# Reading nanobody swaps against an ABM domain-containing protein

The target is an ABM domain-containing protein from Pseudomonadota.

Target sequence: MFTTLAEVEIGDLGQFLSIFATDGRMKREAHGSLGAEVLSAVDGPDRVMVLIDWRDEDAYNAFLADPSVPPTMARGGAKGRPRFTPMKRAGRFAA

Starting nanobody, numbered sequentially along the chain: QVQLQESGGGLVQPGGSLRLSCAASGFTINDYWMYWVRQAPEKGLEWVSTIKPGKNKTYYKDSVKGRFTVSRDNAKNTLYLQMNSLKPEDAAQYYCAKTLEPDTDGYVDLDTDIYRGQGTQVTVSS

Predicted complex (target, then binder):
């Protein structure tokens, strides 16, 4: 499993989530995404952070190599290129 | 001057094969993300295949995976697309394309971030 954090400015959270859950989901599933979590700051709704789990690093790189993905993100109101950061899940804790 | 010249298109029957070539000049293809994209009449551009700079790592649209193979000959500065088991839905104008800048990480927009040639026509008779 390979995990990435994507950070991007957006125009509208509702628009973003609508595309993320439909056409965006189709792109992620086509490239081996195992799931995703979307976060937005309480006082800053014009930016999202998306934690995405991929089957492996090759799946993530295939997603980056698919030039139909950026237009899909633009339909969701993404402003510019997301910053993708490889992540390691260091732990999950109760409380 | 940057140029991409596609060739190798033509008319084939379903199940047939074609090999497209893209001769590049004015830049080194191994330094750029290179793409095959296609456009059927009255449709938008559709991504077909990608090859990563510096390595022979390749990526394909699901509907062509296993039938199409992209490759690069650095000595000839030429990109190829081998198309096998062609179907009527593969009929389109095929374009070779490159990223505008070297050293990107992929994640480019087909409409704004690539330079493409004039294309070569592939026709599949039913």
């Amino acid at each position: 499993m390979f995990t990435t954090l994507a950070e991007v400015e957006i125009g509208d959270l509702g628009q973003f989530l609508s595309i993320f859950a439909t056409d965006g989901r189709m792109k992620r599933e086509a490239h081996g995404s195992l799931g995703a979590e979307v976060l937005s700051a309480v006082d800053g709704p014009d930016r999202v952070m998306v934690l995405i789990d991929w089957r492996d690093e090759d799946a993530y790189n295939a997603f980056l190599a698919d030039p139909s993905v950026p237009p899909t993100m633009a339909r969701g109101g993404a402003k510019g290129r997301p910053r993708f950061t490889p992540m390691k899940r260091a732990g999950r804790f109760a409380a | 001057q940057v140029q991409l010249q596609e060739s190798g298109g033509g008319l084939v029957q379903p199940g047939g094969s074609l090999r497209l070539s893209c001769a590049a000049s004015g830049f080194t293809i191994n330094d750029y993300w290179m793409y095959w994209v296609r456009q059927a009449p009255e449709k938008g551009l559709e991504w077909v295949s990608t090859i990563k700079p510096g390595k022979n790592k390749t990526y394909y649209k699901d509907s062509v995976k296993g039938r199409f193979t992209v490759s690069r000959d650095n000595a000839k500065n030429t990109l190829y697309l081998q198309m096998n088991s062609l179907k009527p839905e593969d009929a389109a104008q095929y374009y070779c394309a490159k990223t505008l800048e070297p050293d990107t990480d992929g994640y480019v927009d087909l409409d704004t971030d690539i330079y493409r040639g004039q294309g070569t026509q592939v026709t599949v008779s039913s």

All the structures and binding outcomes here come from computation, and none is a measurement.

## 1. Asp105Tyr/Tyr107Trp/Thr112Asp

Computed against the starting nanobody, Asp105Tyr/Tyr107Trp/Thr112Asp is strongly negative for binding. All three swaps sit in CDR3. Beforehand, the binder's Asp105 forms a salt bridge with target Arg81, its Tyr107 lies on a mostly hydrophobic patch around target Leu64, and its Thr112 has no lasting contact. The variant cannot be placed reliably on the target. Losing the charge pair is one plausible cause, but the swaps can't be separated here. The start remains the working design.

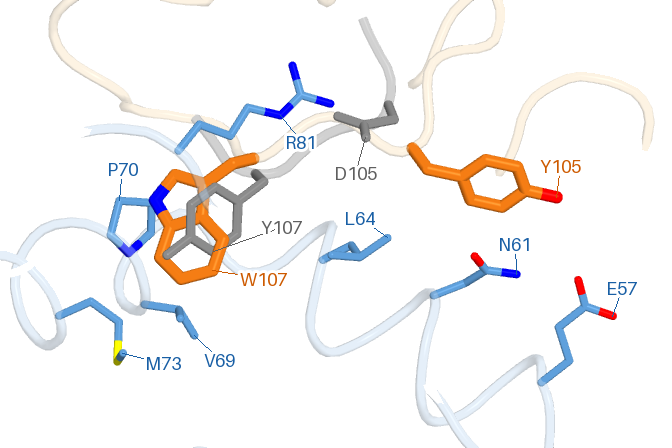
Tyr107Trp and Asp105Tyr, with old side chains in gray, new ones in orange and target residues, including Leu64, Met73 and Arg81, in blue. The close-ups each come from a single predicted structure, whose polar contacts are dashed; the text goes by what most predictions agree on, which may be fewer bonds.

## 2. Tyr59Ile

The predicted binding outlook for Tyr59Ile is negative. This CDR2 tyrosine rests against Asn61, Ala62 and Ala65 on a target helix, and with isoleucine the model finds no convincing arrangement. Alanines leave a shallow surface, which a broad ring probably covers better than a short, branched side chain. Tyr59 stays.

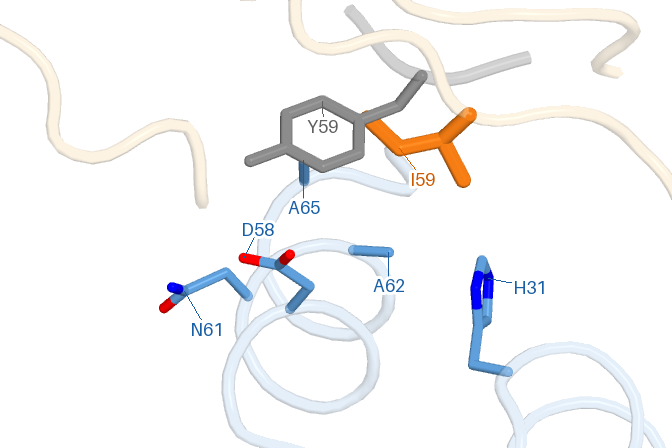
Tyr59Ile beside target Asn61, Ala62 and Ala65.

## 3. Tyr107Leu

In the model, Tyr107Leu renders the binder much less sticky toward the target. The tyrosine contacts target Leu64, Val69, Pro70, Arg81, Pro82 and Phe84, while its backbone hydrogen-bonds to Leu64 and Arg81. The leucine variant has no dependable placement. Leucine is hydrophobic too, so this patch seems to need the size or flat face of a ring as well. The swap is dropped.

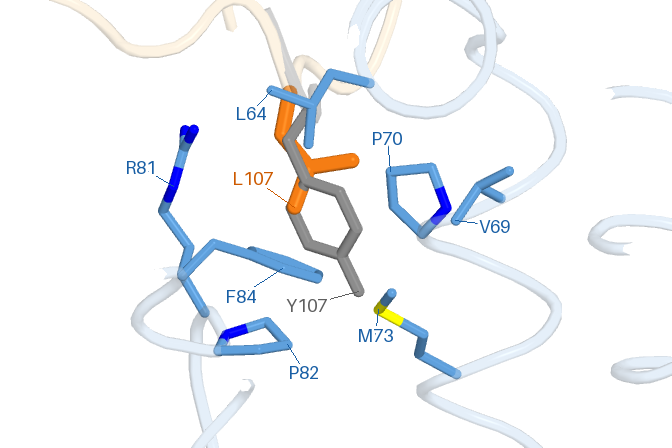
Tyr107Leu among target Leu64, Pro70, Pro82 and Phe84.

## 4. Leu110Ile

Computed against the working design, Leu110Ile is strongly positive for binding. In CDR3, leucine contacts only target Pro67. Isoleucine keeps that contact, reaches target Ser68 and gains a main-chain hydrogen bond to the backbone of Pro67. Since the side chains are isomers, the likely explanation is shape: the new one may let the two backbones sit closer.

Elsewhere, binder Trp33 eases off target Ala65, and binder Tyr107 loses its backbone hydrogen bonds to target Leu64 and Arg81. Even so, this becomes the working design.

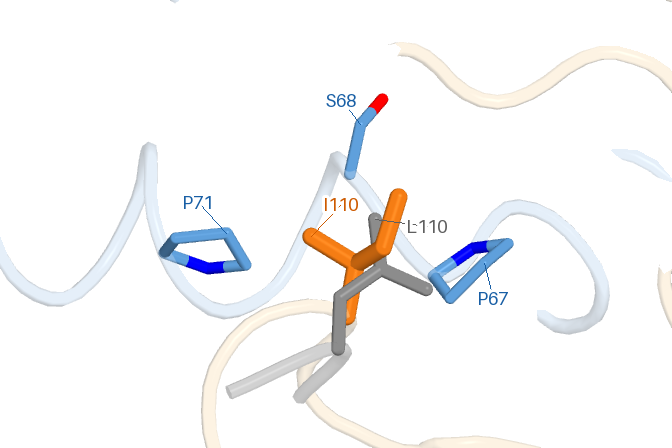
Leu110Ile next to target Pro67, Ser68 and Pro71.

## 5. Tyr107Trp

For Tyr107Trp, the modelled binding outlook is positive. In the working design, the tyrosine touches target Leu64, Pro70, Arg81, Pro82 and Phe84. Tryptophan retains these and adds Val69 and Met73, so its larger ring appears to fill the hydrophobic patch more completely. That also suggests the trouble in design 1 lies with the accompanying swaps, although the background differs. Trp107 is carried forward.

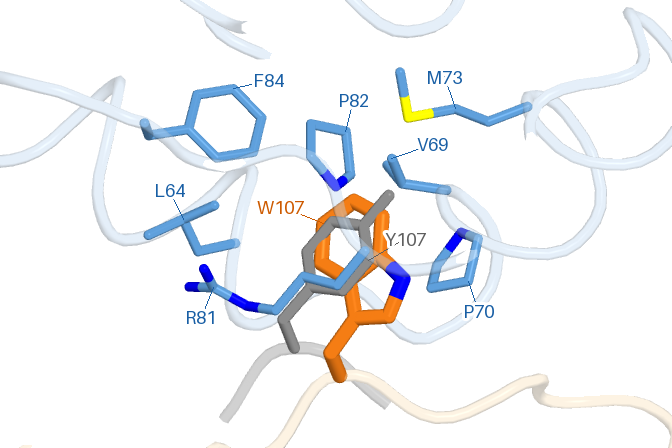
Tyr107Trp with target Leu64, Val69, Met73 and Phe84.

## 6. Asp105Leu

Asp105Leu is predicted to leave the binder less sticky toward the target. The aspartate's salt bridge with target Arg81 gives way to a glancing contact. Leucine is of similar size but offers nothing to a positively charged guanidinium group, which points to charge as the useful property here. The working design keeps Asp105.

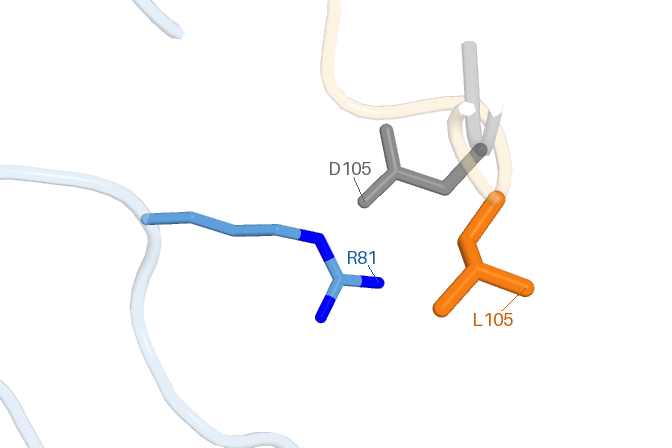
Asp105Leu beside target Arg81.

## 7. Gly54Arg/Val108Thr/Ile110Tyr

Compared with the working design, Gly54Arg/Val108Thr/Ile110Tyr computes as positive for binding. Binder position 54, in CDR2, has no persistent contact with either residue in place. In CDR3, Val108 skims target Pro67 and Pro70, and threonine only adds a light touch on target Asp66.

The clearest change is at binder Tyr110, which preserves the backbone hydrogen bond to target Pro67 and the contacts with Pro67 and Ser68, then extends to Pro71. Aromatic rings often sit well against proline, so this may be the source of the gain, but no design isolates it. All three swaps enter the working design.

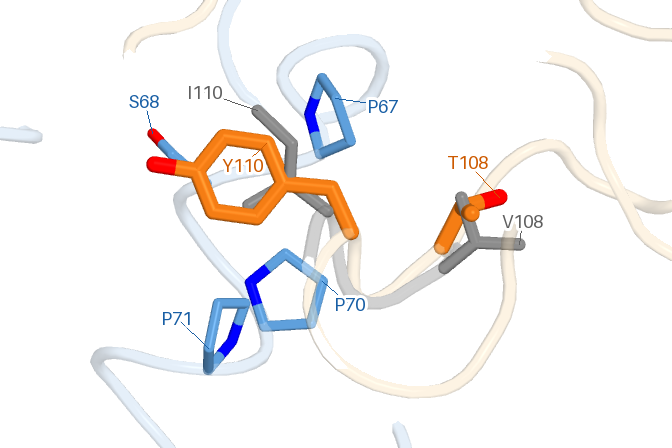
Ile110Tyr and Val108Thr along target Pro67, Ser68, Pro70 and Pro71.

## 8. Gly106Leu

The computed binding outlook for Gly106Leu is strongly negative. This CDR3 glycine just brushes target Leu64. Leucine makes only faint contact with target Leu64, Ala65 and Pro70, and the whole binder shifts. Binder Lys57 loses its salt bridge to target Asp58, while binder Asp105 and Asp109 stop nestling against target Arg81 and Pro71, respectively.

New salt bridges join binder Asp62 to target Arg55 and binder Lys65 to target Asp58, and binder Trp107 hydrogen-bonds to the backbone of target Leu64, but these don't compensate. Glycine probably provides clearance or a backbone turn that leucine can't, and it stays.

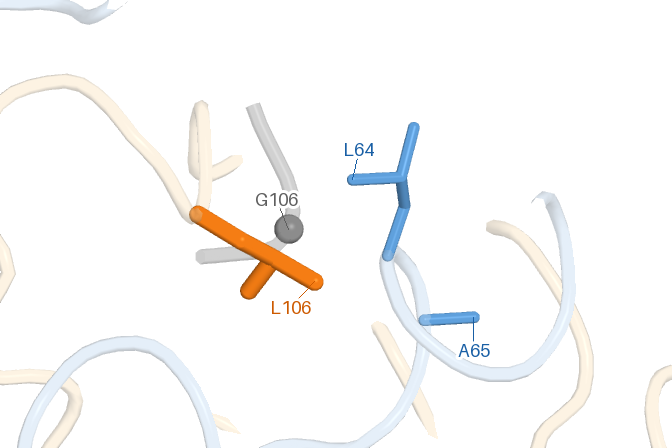
Gly106Leu near target Leu64 and Ala65, with the old binder laid onto the new pose.

## 9. Asp105Tyr

As modelled, Asp105Tyr makes the binder far less sticky toward the target. The aspartate both leans on target Arg81 and pairs with its charge, whereas the tyrosine variant finds no reliable position. Tyrosine can stack on arginine in other settings, but here it fares worse than leucine did in design 6, perhaps because it adds bulk on top of removing the charge. The swap is set aside.

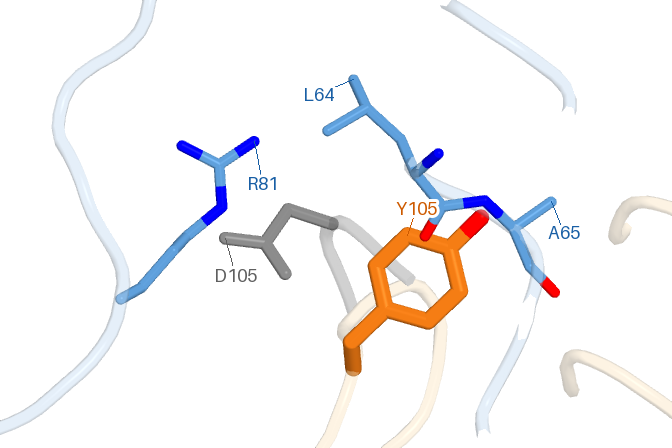
Asp105Tyr laid onto the earlier design's pose, near target Leu64, Ala65 and Arg81.

## 10. Asp105Tyr/Thr108Val/Asp109Tyr

Computed against the working design, Asp105Tyr/Thr108Val/Asp109Tyr is strongly negative for binding. Along with the partner for target Arg81, it replaces the binder's lightly engaged Thr108 and its Asp109, which rests on target Pro70 and Pro71. No trustworthy complex emerges. Asp105Tyr is already very costly alone, so all this shows about the other two swaps is that they don't rescue it. None is kept.

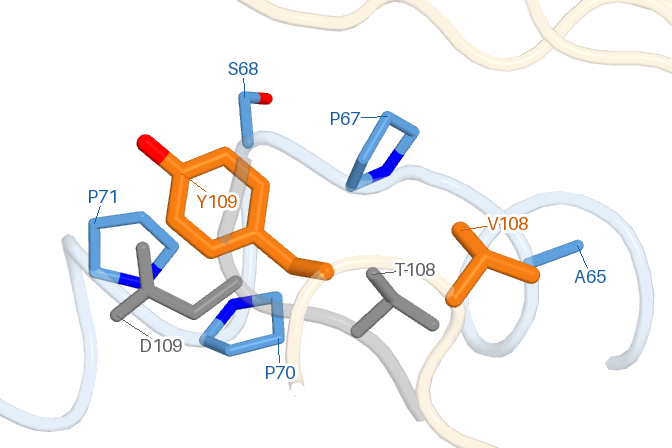
Asp109Tyr and Thr108Val beside target Pro67, Pro70 and Pro71.

## 11. Tyr59Ile/Asp105Glu/Asp109Pro

Tyr59Ile/Asp105Glu/Asp109Pro has a strongly negative predicted binding outlook. Binder Ile59 holds target Ala62 and Ala65 but loses Asn61. Glutamate preserves the salt bridge to target Arg81 without the close packing, and proline gives up target Pro71 and only grazes Pro70.

The binder also moves. Its framework Trp47 picks up target Ala62 and Ala65, and its Asp62 pairs with target Arg55, but its Lys57 leaves target Asp58 and its Tyr110 loses both hydrogen bond and packing at target Pro67. Keeping an acid at 105 is evidently not enough, though the blame can't be divided. The working design is unchanged.

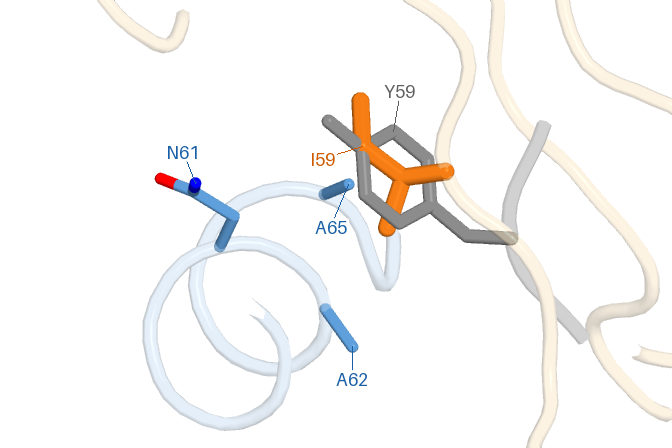
Tyr59Ile facing target Asn61, Ala62 and Ala65.

## 12. Asp105Trp

Asp105Trp is expected to render the binder much less sticky toward the target. The acid that pairs with target Arg81 is gone, and the model can't settle on a placement. This echoes tyrosine at the same position and supports the idea that a large, neutral ring suits it poorly. Asp105 remains.

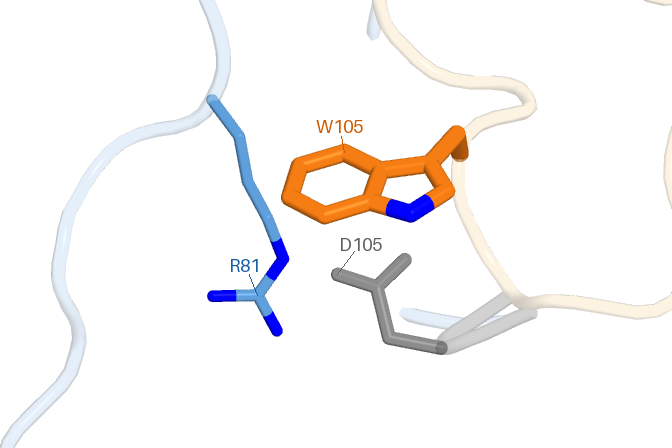
Asp105Trp beside target Arg81, with the variant laid onto the earlier design's pose.

## 13. Tyr35Arg/Lys57Arg/Tyr59His

Relative to the working design, Tyr35Arg/Lys57Arg/Tyr59His computes as strongly negative for binding. Before the swaps, binder Tyr35 in CDR1 meets target Pro67, binder Lys57 pairs with target Asp58, and binder Tyr59 covers the helix around target Ala62. The new complex is too uncertain to read. Arginine at 57 conserves the charge, so putting a charge beside the proline or shrinking the ring at 59 looks more suspect, but none of these swaps is tested alone. All are dropped.

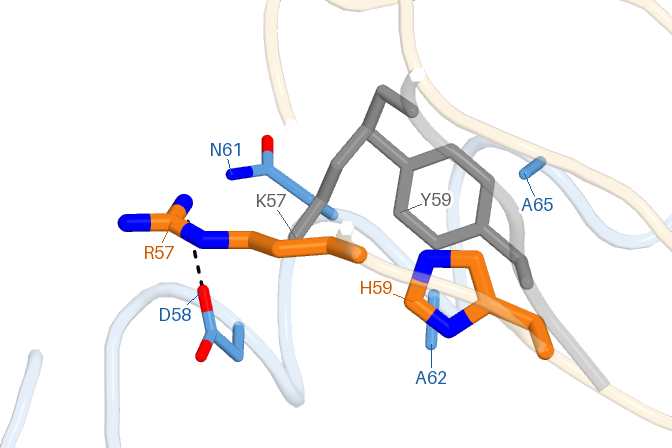
Tyr59His and Lys57Arg near target Asp58, Asn61, Ala62 and Ala65.

## 14. Trp107Glu

The modelled binding outlook for Trp107Glu is strongly negative. Tryptophan spans the patch that includes target Leu64, Val69, Met73 and Phe84, and the glutamate variant has no well-defined docking position. Target Arg81 is close by, but any attraction to it is probably outweighed by losing the ring and bringing a carboxylate onto a greasy surface. Trp107 is retained.

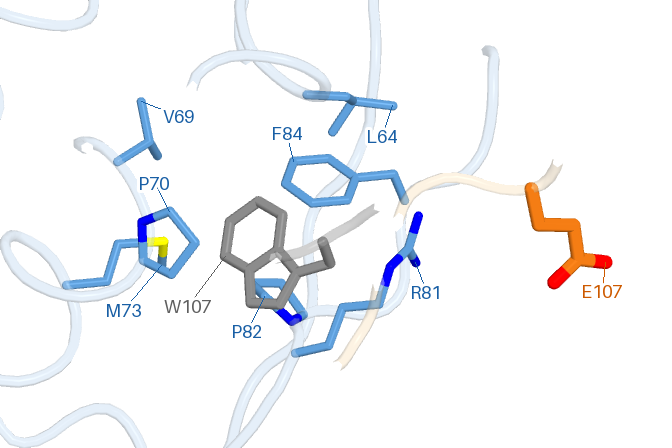
Trp107Glu laid onto the earlier design's pose, among target Leu64, Met73, Arg81 and Phe84.

## 15. Tyr59Phe/Trp107Leu/Tyr110Asn

In the prediction, Tyr59Phe/Trp107Leu/Tyr110Asn leaves the binder far less sticky toward the target. It removes a hydroxyl at the target helix, the large ring on the hydrophobic patch, and the ring lying along target Pro67, Ser68 and Pro71. The model gives no credible arrangement. Design 3 makes leucine at 107 a likely contributor, while the separate effects of the other swaps are unknown. Nothing is carried forward.

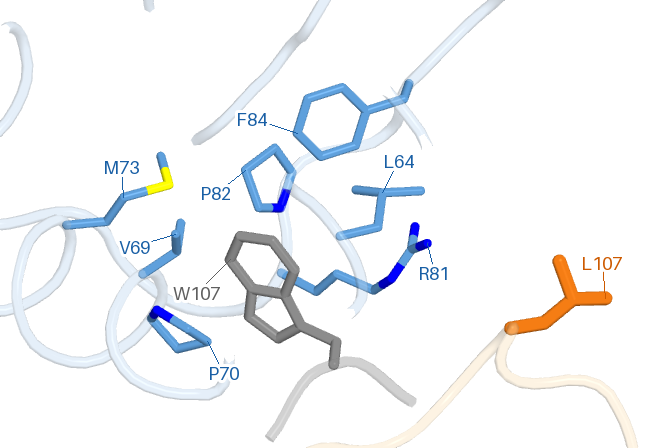
Trp107Leu laid onto the earlier design's pose, with target Leu64, Val69, Met73 and Phe84.

## 16. Tyr35Leu

Computed against the working design, Tyr35Leu is strongly negative for binding. The tyrosine's only steady partner is target Pro67, yet with leucine the binder's placement becomes uncertain. Leucine may lack the reach or flat face to meet the proline, or the tyrosine may help support the binder's own loops. Tyr35 stays.

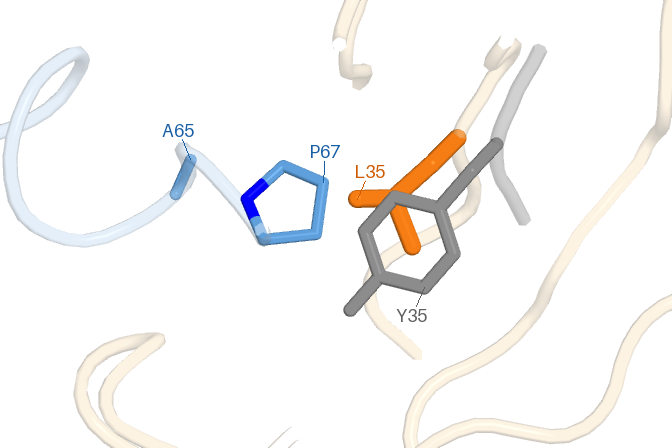
Tyr35Leu next to target Ala65 and Pro67.

## 17. Trp33Leu/Thr50Val/Tyr110Ser

For Trp33Leu/Thr50Val/Tyr110Ser, the predicted binding outlook is strongly negative. Binder Trp33 in CDR1 only skims target Ala65, whereas binder Thr50 in CDR2 sits against that alanine and hydrogen-bonds to its backbone. Valine has no hydroxyl for that bond, and serine at 110 offers little surface to target Pro67 and Pro71. Either loss could matter, but the swaps come together and yield no reliable complex. The working design stands.

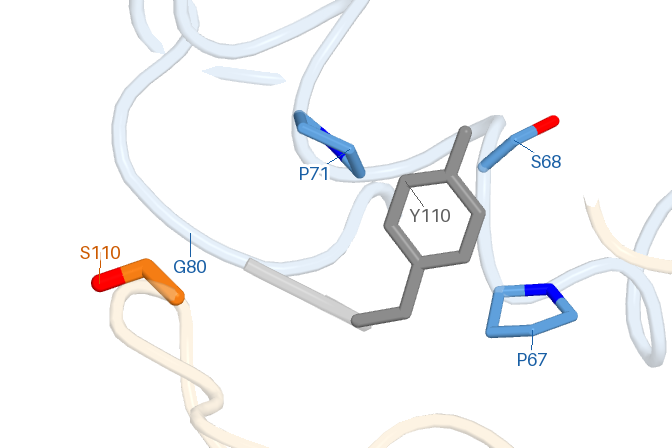
Tyr110Ser laid onto the earlier design's pose, near target Pro67, Ser68 and Pro71.

## 18. Asp111Gln

In the model, Asp111Gln renders the binder less sticky toward the target. Both residues at this CDR3 position make only slight contact with target Pro71, so the local contacts don't explain the result.

The binder does shift: its Lys57 loses the salt bridge to target Asp58, its Tyr59 leaves target Ala62, and its Asp105 no longer lies snugly against target Arg81. In exchange, binder Trp47 meets target Ala62 and Ala65, and binder Asp62 pairs with target Arg55. Asp111 may help shape the loop, and it is kept.

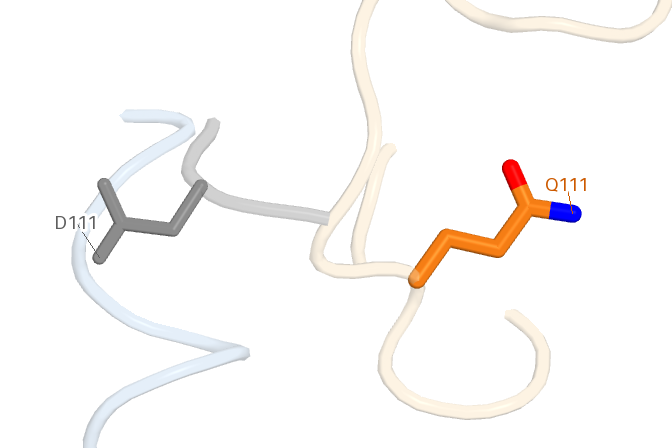
Asp111Gln with the old binder laid onto the new pose and no target residue near enough to draw.

## The best design and what the target wants

Design 7 is the best overall, with a confidently modelled interface and far better predicted binding than the start. Its net changes are Gly54Arg/Tyr107Trp/Val108Thr/Leu110Tyr.

Final sequence: QVQLQESGGGLVQPGGSLRLSCAASGFTINDYWMYWVRQAPEKGLEWVSTIKPRKNKTYYKDSVKGRFTVSRDNAKNTLYLQMNSLKPEDAAQYYCAKTLEPDTDGWTDYDTDIYRGQGTQVTVSS

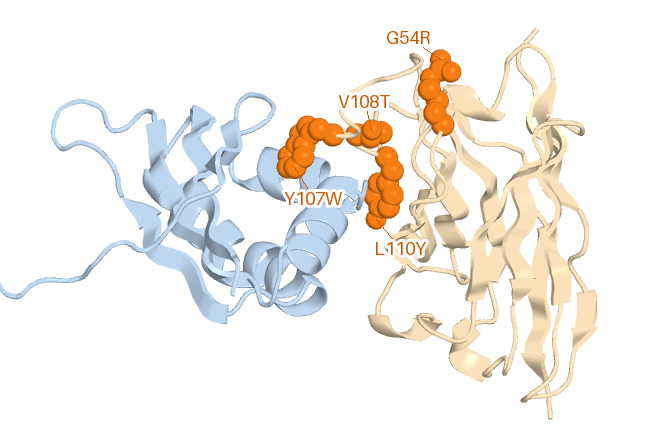
The final complex, with the target in pale blue, the binder in pale orange and side chains that differ from the start as orange spheres.

The predictions favor a large aromatic at binder position 107, covering the target patch around Leu64, Val69, Met73 and Phe84. Tryptophan beats tyrosine, and leucine and glutamate do very poorly. Around target Pro67, they favor keeping binder Tyr35, alongside the unvaried Trp47, with a residue at 110 that lies along the target loop and allows the backbone hydrogen bond. Isoleucine does this, as does tyrosine, whose advantage is seen only together with other swaps.

On the target helix, the favored arrangement has binder Tyr59 over the alanines, binder Thr50 bonded to the backbone of target Ala65, and binder Lys57 paired with target Asp58. In CDR3, Asp105 supplies a small acid for target Arg81, and Asp109 rests on target Pro70 and Pro71. Support for positions 50, 57 and 109 is thinner, since none is changed alone.

The predictions argue against neutral side chains at 105, especially bulky ones, and against trading the rings at 35, 59 or 107 for aliphatic groups. They also favor leaving binder Gly106 and Asp111 alone: both make little contact, yet the swap tried at each moves the whole binder and weakens its predicted binding.